The target is a thermonuclease family protein from an unclassified Sphingomonas.

Target sequence: MSIDIRLFGADAFEKRQMCRTTSGCWPCGKAAQDYASKLLKAKPATIRLTGKQSYGRPIGTVDVGGQDLGEMMIAAGLAVPATSYLKGDPARAQRYVAAYETAQRRQLGAHAGYFVDPAKWRHGERLSCERRSSRE

Starting binder sequence: SDDIVSKVVALILFTAIAMNGGKPGTIVIIDFAKLFGSKEEKIKELKKLLKDYREKIKKIPESNKKEAEKLLKQGEKELKKLEKQ

Predicted structure:
Amino acid sequence: MSIDIRLFGADAFEKRQMCRTTSGCWPCGKAAQDYASKLLKAKPATIRLTGKQSYGRPIGTVDVGGQDLGEMMIAAGLAVPATSYLKGDPARAQRYVAAYETAQRRQLGAHAGYFVDPAKWRHGERLSCERRSSRE
Amino acid sequence: SDDIVSKVVALILFTAIAMNGGKPGTIVIIDFAKLFGSKEEKIKELKKLLKDYREKIKKIPESNKKEAEKLLKQGEKELKKLEKQ
Repeated sequence: MSIDIRLFGADAFEKRQMCRTTSGCWPCGKAAQDYASKLLKAKPATIRLTGKQSYGRPIGTVDVGGQDLGEMMIAAGLAVPATSYLKGDPARAQRYVAAYETAQRRQLGAHAGYFVDPAKWRHGERLSCERRSSRE
Repeated sequence: SDDIVSKVVALILFTAIAMNGGKPGTIVIIDFAKLFGSKEEKIKELKKLLKDYREKIKKIPESNKKEAEKLLKQGEKELKKLEKQ
């Protein structure tokens, strides 16, 4: 299940994107969607729209129960900060970078191994384990 | 796909943006728990949302109405599919 909103300043793994560990590819894109769905089910979401779009999807922040969904996903290792978009919001940039560094240190989600940046993945870059799987 | 929640959220966001003239800072509150509930809870909530947004579409700029109506019909189509399952 996907939510038709592009998160402001946070770039989650794409629906079909895989990440790699020592045991092979795992579906980090699906995990990102499942985690977001779990959080969204907990309390009403407050969505604040920027008025801009990315690939036809509106861009906004999402708050669930006083928690920033983008920050929570980065902290889980299921999204990366898109800091180029956060130059006008330094407090949010600081939170997202801190969440990213914590997820790295704790090896959470995708940080247990290797992954392609979601932006590069959208432009066709793939892990070798993804290419071998698609040939089967 | 059968992602009816995604289609209804698209309707809600498009309509809210259109009602606010495309300005930054449009705020929308969505209770996803009702949209992810049992089949019966989901149908009940979706019926309420689609009825409400049919009325809201009347208030948006004319240039936006065709797209909003398209999204509404997509949501209604998915709701009918869900009712048959």

All structures and binding effects described here are computed rather than measured.

Trial 1 swaps binder glycine 25 to phenylalanine, and predicted affinity is lower. This strand residue keeps its backbone hydrogen bond to target Leu49, but the ring gains no contact. The position may favor the small size or backbone freedom of glycine.

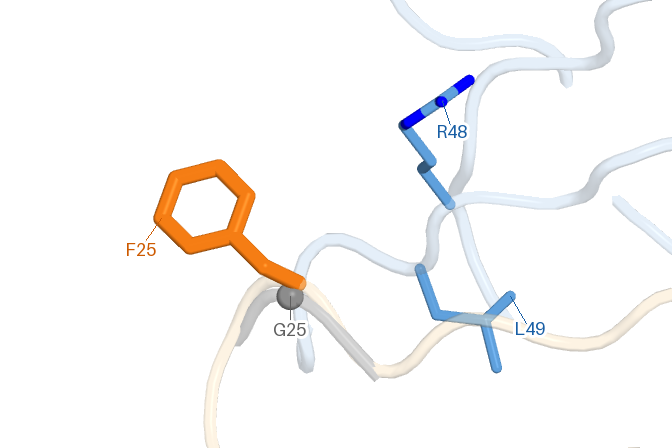
Glycine 25 to phenylalanine near target Arg48 and Leu49, with the old side chain in gray, the new one in orange and target residues in blue. Each close-up shows one of several predicted models, with close polar atoms joined by dashes; the description keeps to bonds found in a majority of the models.

Trial 2 changes phenylalanine 36 to methionine in the binder's second helix and gives higher predicted affinity. The ring lay against target Met1 and Lys41, whereas the methionine retains only Lys41. Nearby, binder Phe32 gains contact with target Ile47, so the flexible side chain may let the helix settle more closely. This design becomes the baseline.

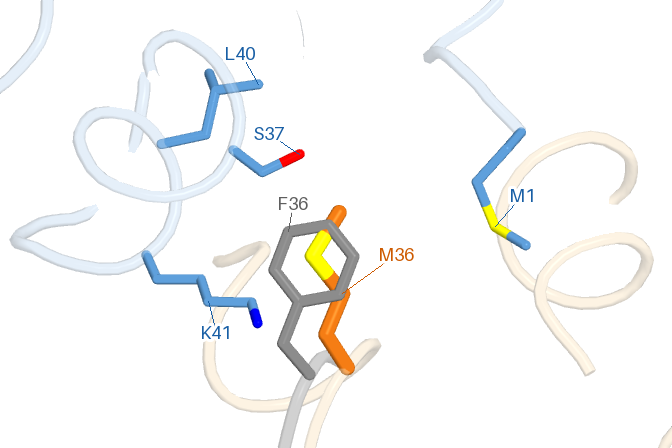
Phenylalanine 36 to methionine, with target Met1, Ser37, Leu40 and Lys41.

In trial 3, leucine 13 to lysine in the binder's first helix makes predicted affinity much lower. The leucine rests on a nonpolar patch formed by target Ile5, Leu49 and Pro58. Lysine keeps only Pro58 and hydrogen-bonds to the backbone of target Gly56, while the binder repositions and its Ile17 leaves target Leu49. The new bond probably cannot repay the lost hydrophobic contact.

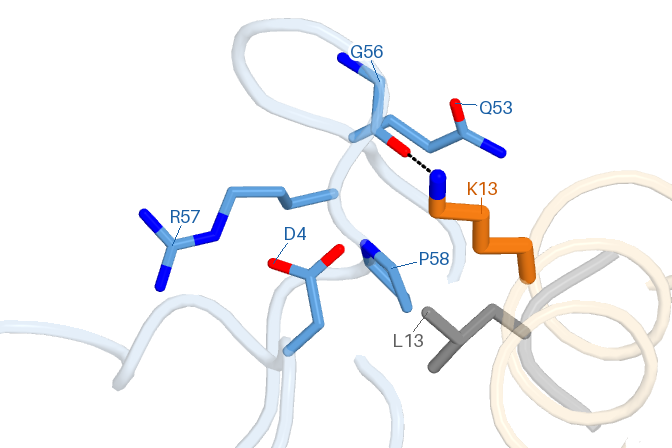
Leucine 13 to lysine, with the old binder overlaid on the new pose and target Asp4, Gln53, Gly56, Arg57 and Pro58 shown.

Predicted affinity is lower in trial 4, which swaps valine 28 to tyrosine in the binder's strand. The backbone hydrogen bond to target Ile47 survives, and the ring reaches target Leu49. Binder Ile17, however, moves from Leu49 to target Pro58. The tyrosine may crowd out an existing contact, and it also gives up valine's strand-favoring branched shape.

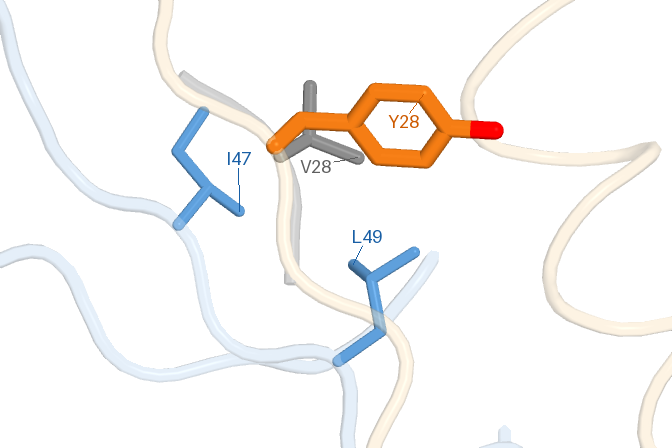
Valine 28 to tyrosine, with target Ile47 and Leu49.

Trial 5 tests binder leucine 13 to arginine, and predicted affinity is lower than the baseline's. Arginine forms a salt bridge with target Asp4, hydrogen-bonds to the Gly56 backbone and stays against Pro58, but gives up Ile5 and Leu49 as the binder moves. The salt bridge may explain why it costs less than lysine, though neither charged residue seems to suit this nonpolar patch.

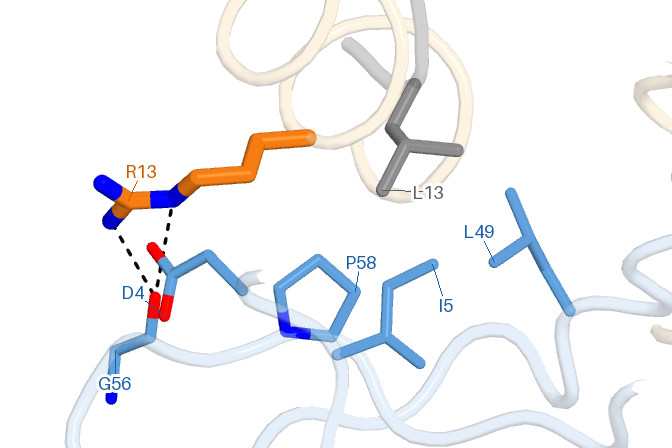
Leucine 13 to arginine, with target Asp4, Ile5, Leu49, Gly56 and Pro58.

With alanine 33 to arginine in the binder's second helix, trial 6 yields lower predicted affinity. Alanine sits against target Lys41, and arginine extends to Ala42 and Pro44 as well, while binder Phe32 loses target Ile47. The extra bulk may hold the helix away from the surface, and a positive charge beside Lys41 could add to the cost.

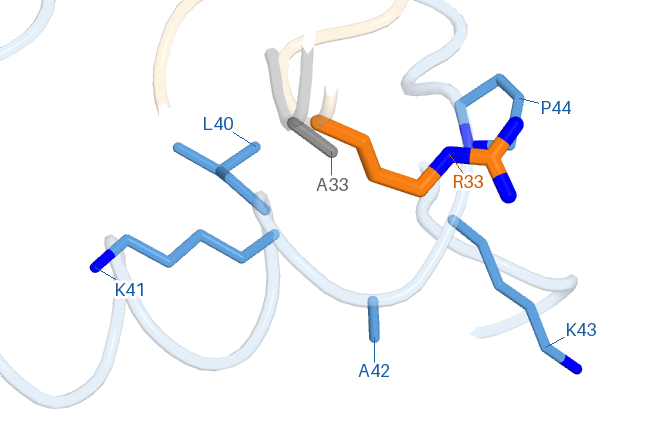
Alanine 33 to arginine, with target Leu40, Lys41, Ala42, Lys43 and Pro44.

Trial 7, proline 24 to glutamate, leaves predicted affinity about the same. This binder loop residue only grazes target Leu49, Thr50 and Gly51, and glutamate makes firmer contact with Thr50 without forming a salt bridge. Binder Phe32 again loses target Ile47, so that loss alone need not be costly. The baseline keeps proline.

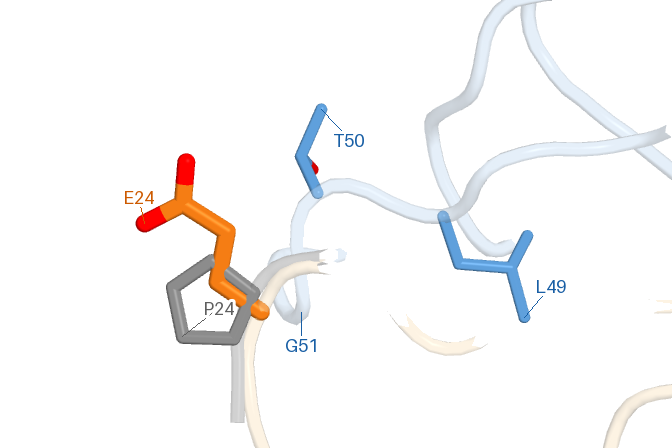
Proline 24 to glutamate, with target Leu49, Thr50 and Gly51.

Trial 8 swaps tyrosine 53 to glutamine in the binder's third helix, with essentially unchanged predicted affinity. Neither side chain consistently reaches the target, which probably explains the indifference despite small contact changes elsewhere. The swap is not kept.

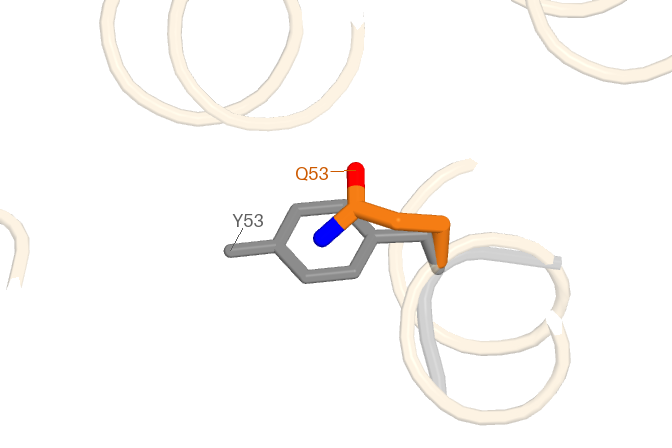
Binder tyrosine 53 to glutamine, with no target residue near enough to draw.

In trial 9, binder isoleucine 30 to lysine gives far lower predicted affinity. This strand position hydrogen-bonds through its backbone to target Ala45 and lays its side chain against Ile47. Lysine loses both interactions and merely brushes target Pro44 and Ala45. Further along, binder Thr26 loses its backbone bond to target Leu49, and binder Ile27 leaves target Arg48. The hydrophobic side chain appears to anchor the pairing of the two strands.

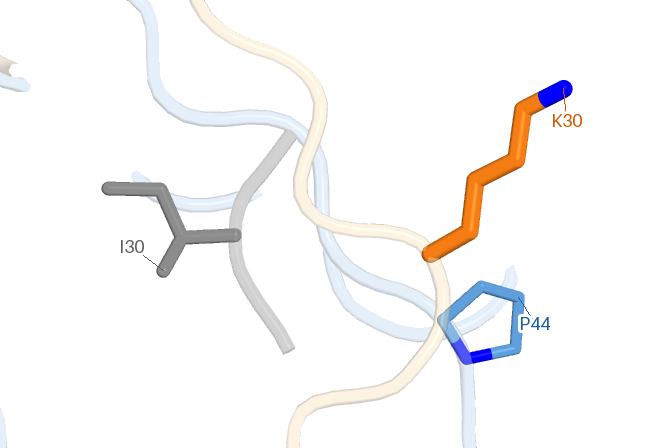
Isoleucine 30 to lysine, with the old binder overlaid on the new pose and target Pro44 shown.

Predicted affinity hardly moves in trial 10, valine 5 to isoleucine in the binder's first helix. Valine has no lasting contact with the target, while the longer isoleucine reaches Met1. A contact with the target's presumably mobile chain end may be worth little, and valine stays.

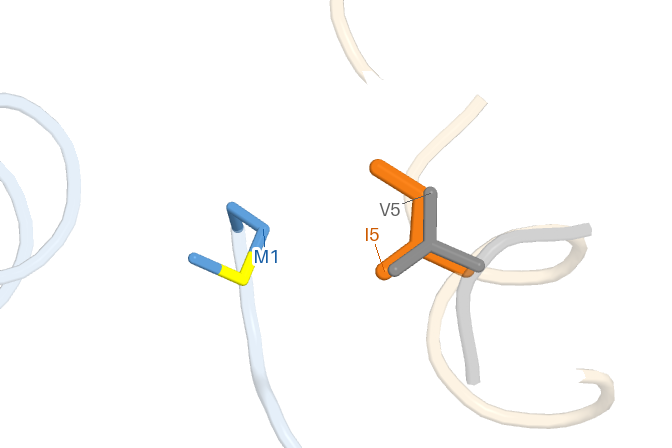
Valine 5 to isoleucine, with target Met1.

Trial 11 changes binder aspartate 31 to tyrosine, and predicted affinity is much lower. The aspartate, in the loop between the strand and the second helix, makes only glancing contact with target Pro44. Tyrosine lies more fully against that proline, but binder Phe32 loses target Ile3 and Ile47, and binder Ala33 loses target Lys41. Aspartate often caps the start of a helix and may be positioning these neighbors.

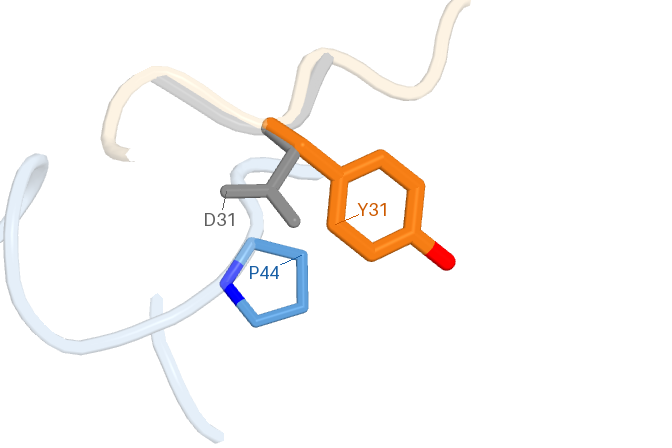
Aspartate 31 to tyrosine, with target Pro44.

Swapping binder proline 24 to leucine in trial 12 results in lower predicted affinity. Like glutamate, leucine settles against target Thr50, and binder Phe32 loses target Ile47. This time binder Leu13 also loses target Pro58. A greasy side chain may suit this loop poorly, but the local contacts do not explain the difference from glutamate.

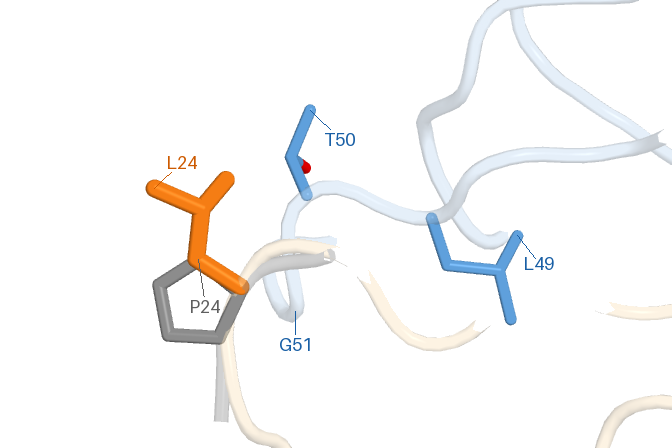
Proline 24 to leucine, with target Leu49, Thr50 and Gly51.

Trial 13 tries binder aspartate 31 to serine, for which predicted affinity is far lower. Serine skims target Pro44 just as aspartate does, yet binder Leu13, Phe32 and Ala33 lose target Pro58, Ile47 and Lys41, respectively. Since both a large and a small replacement fare badly, and serine can also cap helices, aspartate's particular charge or geometry probably matters.

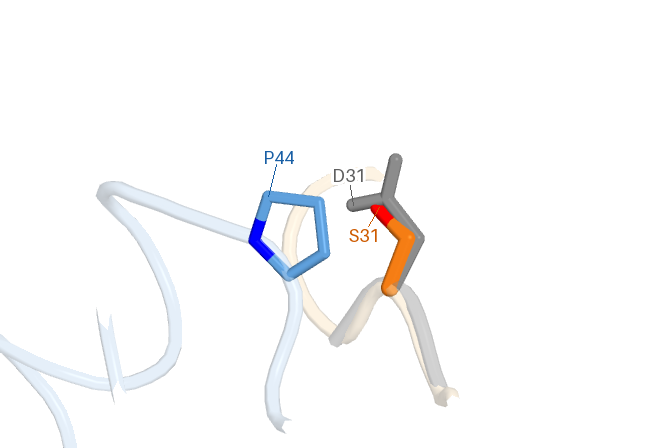
Aspartate 31 to serine, with target Pro44.

In trial 14, alanine 10 to arginine in the binder's first helix brings higher predicted affinity. Alanine makes no regular contact with the target, whereas arginine reaches Asp4 and forms a salt bridge. Arginine at position 13 found the same partner, but here the bridge comes without sacrificing the hydrophobic contacts of binder Leu13, which likely explains the benefit. The swap joins Met36 in the baseline.

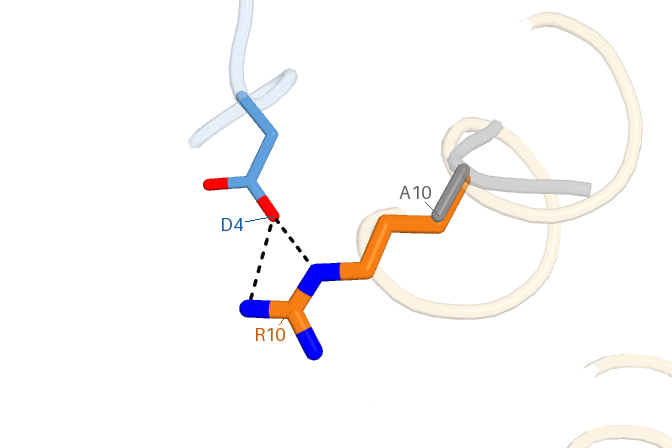
Alanine 10 to arginine, with target Asp4.

Trial 15 swaps binder leucine 13 to isoleucine, and predicted affinity is about level with the baseline's. In this baseline the leucine touches target Ile5 and Pro58, and isoleucine keeps both while adding Leu49. Set beside lysine and arginine, this suggests that the patch needs an aliphatic side chain but tolerates different branching. Leucine is retained.

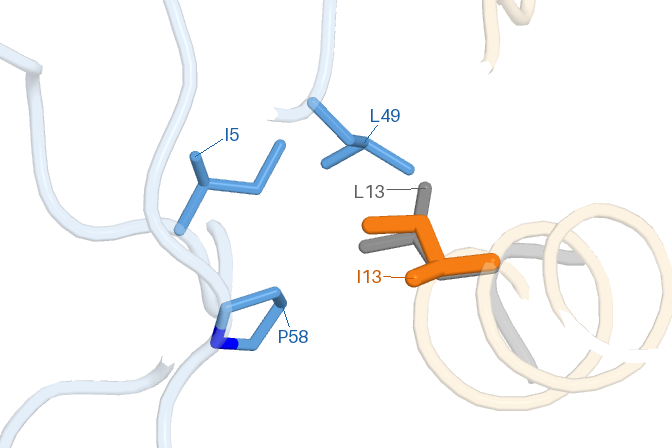
Leucine 13 to isoleucine, with target Ile5, Leu49 and Pro58.

Binder alanine 33 to valine, in trial 16, makes predicted affinity much lower. Valine keeps target Lys41 and adds Ala42 and Lys43, so lost contacts are not the explanation. As with arginine, a larger residue touches more and fares worse, suggesting limited room. Valine's rigid branch close to the backbone may be especially hard to fit, and it is less suited to a helix than alanine.

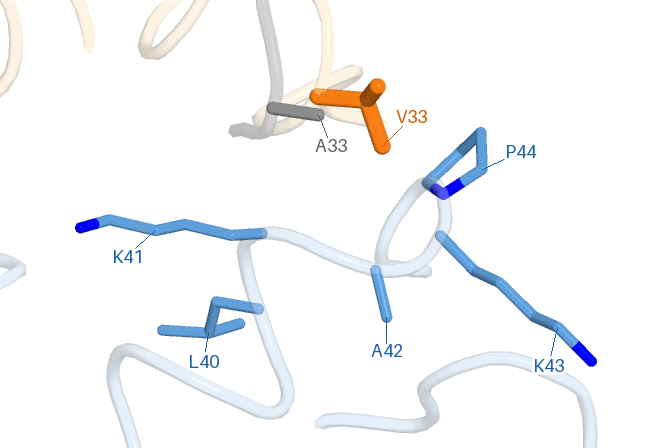
Alanine 33 to valine, with target Leu40, Lys41, Ala42, Lys43 and Pro44.

Trial 17 changes phenylalanine 14 to asparagine in the binder's first helix, and predicted affinity is much higher. The ring has no stable partner on the target, whereas the amide hydrogen-bonds to target Gln53 and the backbone of Gly56. Binder Arg10 also gains contact with target Asp4 and Pro58, and binder Leu13 with target Ile47. A short polar side chain seems to match this polar spot and let the helix sit closer. Asn14 enters the baseline.

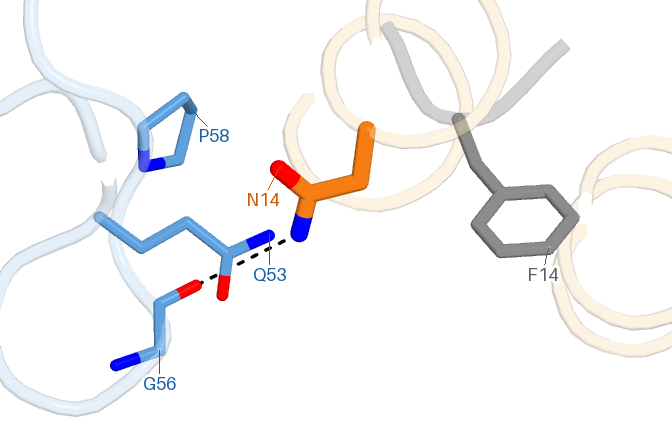
Phenylalanine 14 to asparagine, with target Gln53, Gly56 and Pro58.

For trial 18, phenylalanine 32 to tyrosine in the binder's second helix, predicted affinity is roughly unchanged. Either ring nestles among target Met1, Ile3, Leu40, Ala45 and Ile47, although binder Asp31 loses contact with target Pro44 after the swap. The hydroxyl gains no hydrogen bond to the target, so the shared ring probably does the work. Phenylalanine stays.

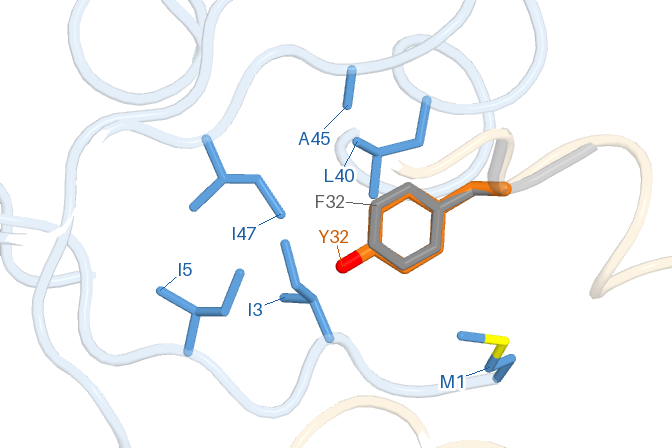
Phenylalanine 32 to tyrosine, with target Met1, Ile3, Ile5, Leu40, Ala45 and Ile47.

The best design is the one from trial 17, combining phenylalanine 36 to methionine, alanine 10 to arginine and phenylalanine 14 to asparagine. Its predicted affinity is much higher than that of the starting binder, and its interface is modelled with confidence.

Final binder sequence: SDDIVSKVVRLILNTAIAMNGGKPGTIVIIDFAKLMGSKEEKIKELKKLLKDYREKIKKIPESNKKEAEKLLKQGEKELKKLEKQ

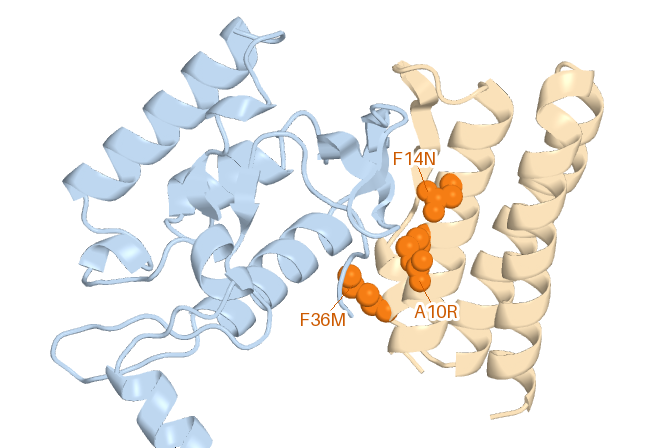
The whole final complex, with the target in pale blue, the binder in pale orange and the side chains that differ from the start as orange spheres.

Against this target, the predictions favor a binder strand that pairs its backbone with target Ala45, Ile47 and Leu49, with a helix contributing hydrophobic side chains on either flank. Binder Ile30 covers target Ile47, leucine or isoleucine at position 13 covers the patch around target Ile5, Leu49 and Pro58, and an aromatic ring at position 32 fills the site around target Ile3 and Leu40. At position 36, beside target Lys41, methionine is preferred to phenylalanine. Polar groups help around this core, with binder Arg10 facing target Asp4 and binder Asn14 bonding to target Gln53 and Gly56.

The predictions also favor keeping binder Gly25, Val28 and Ala33 compact and retaining Asp31 despite its slight direct contact. They disfavor positive charge at binder positions 13 and 30, leucine at position 24, and added bulk that touches more of the target at the expense of existing contacts.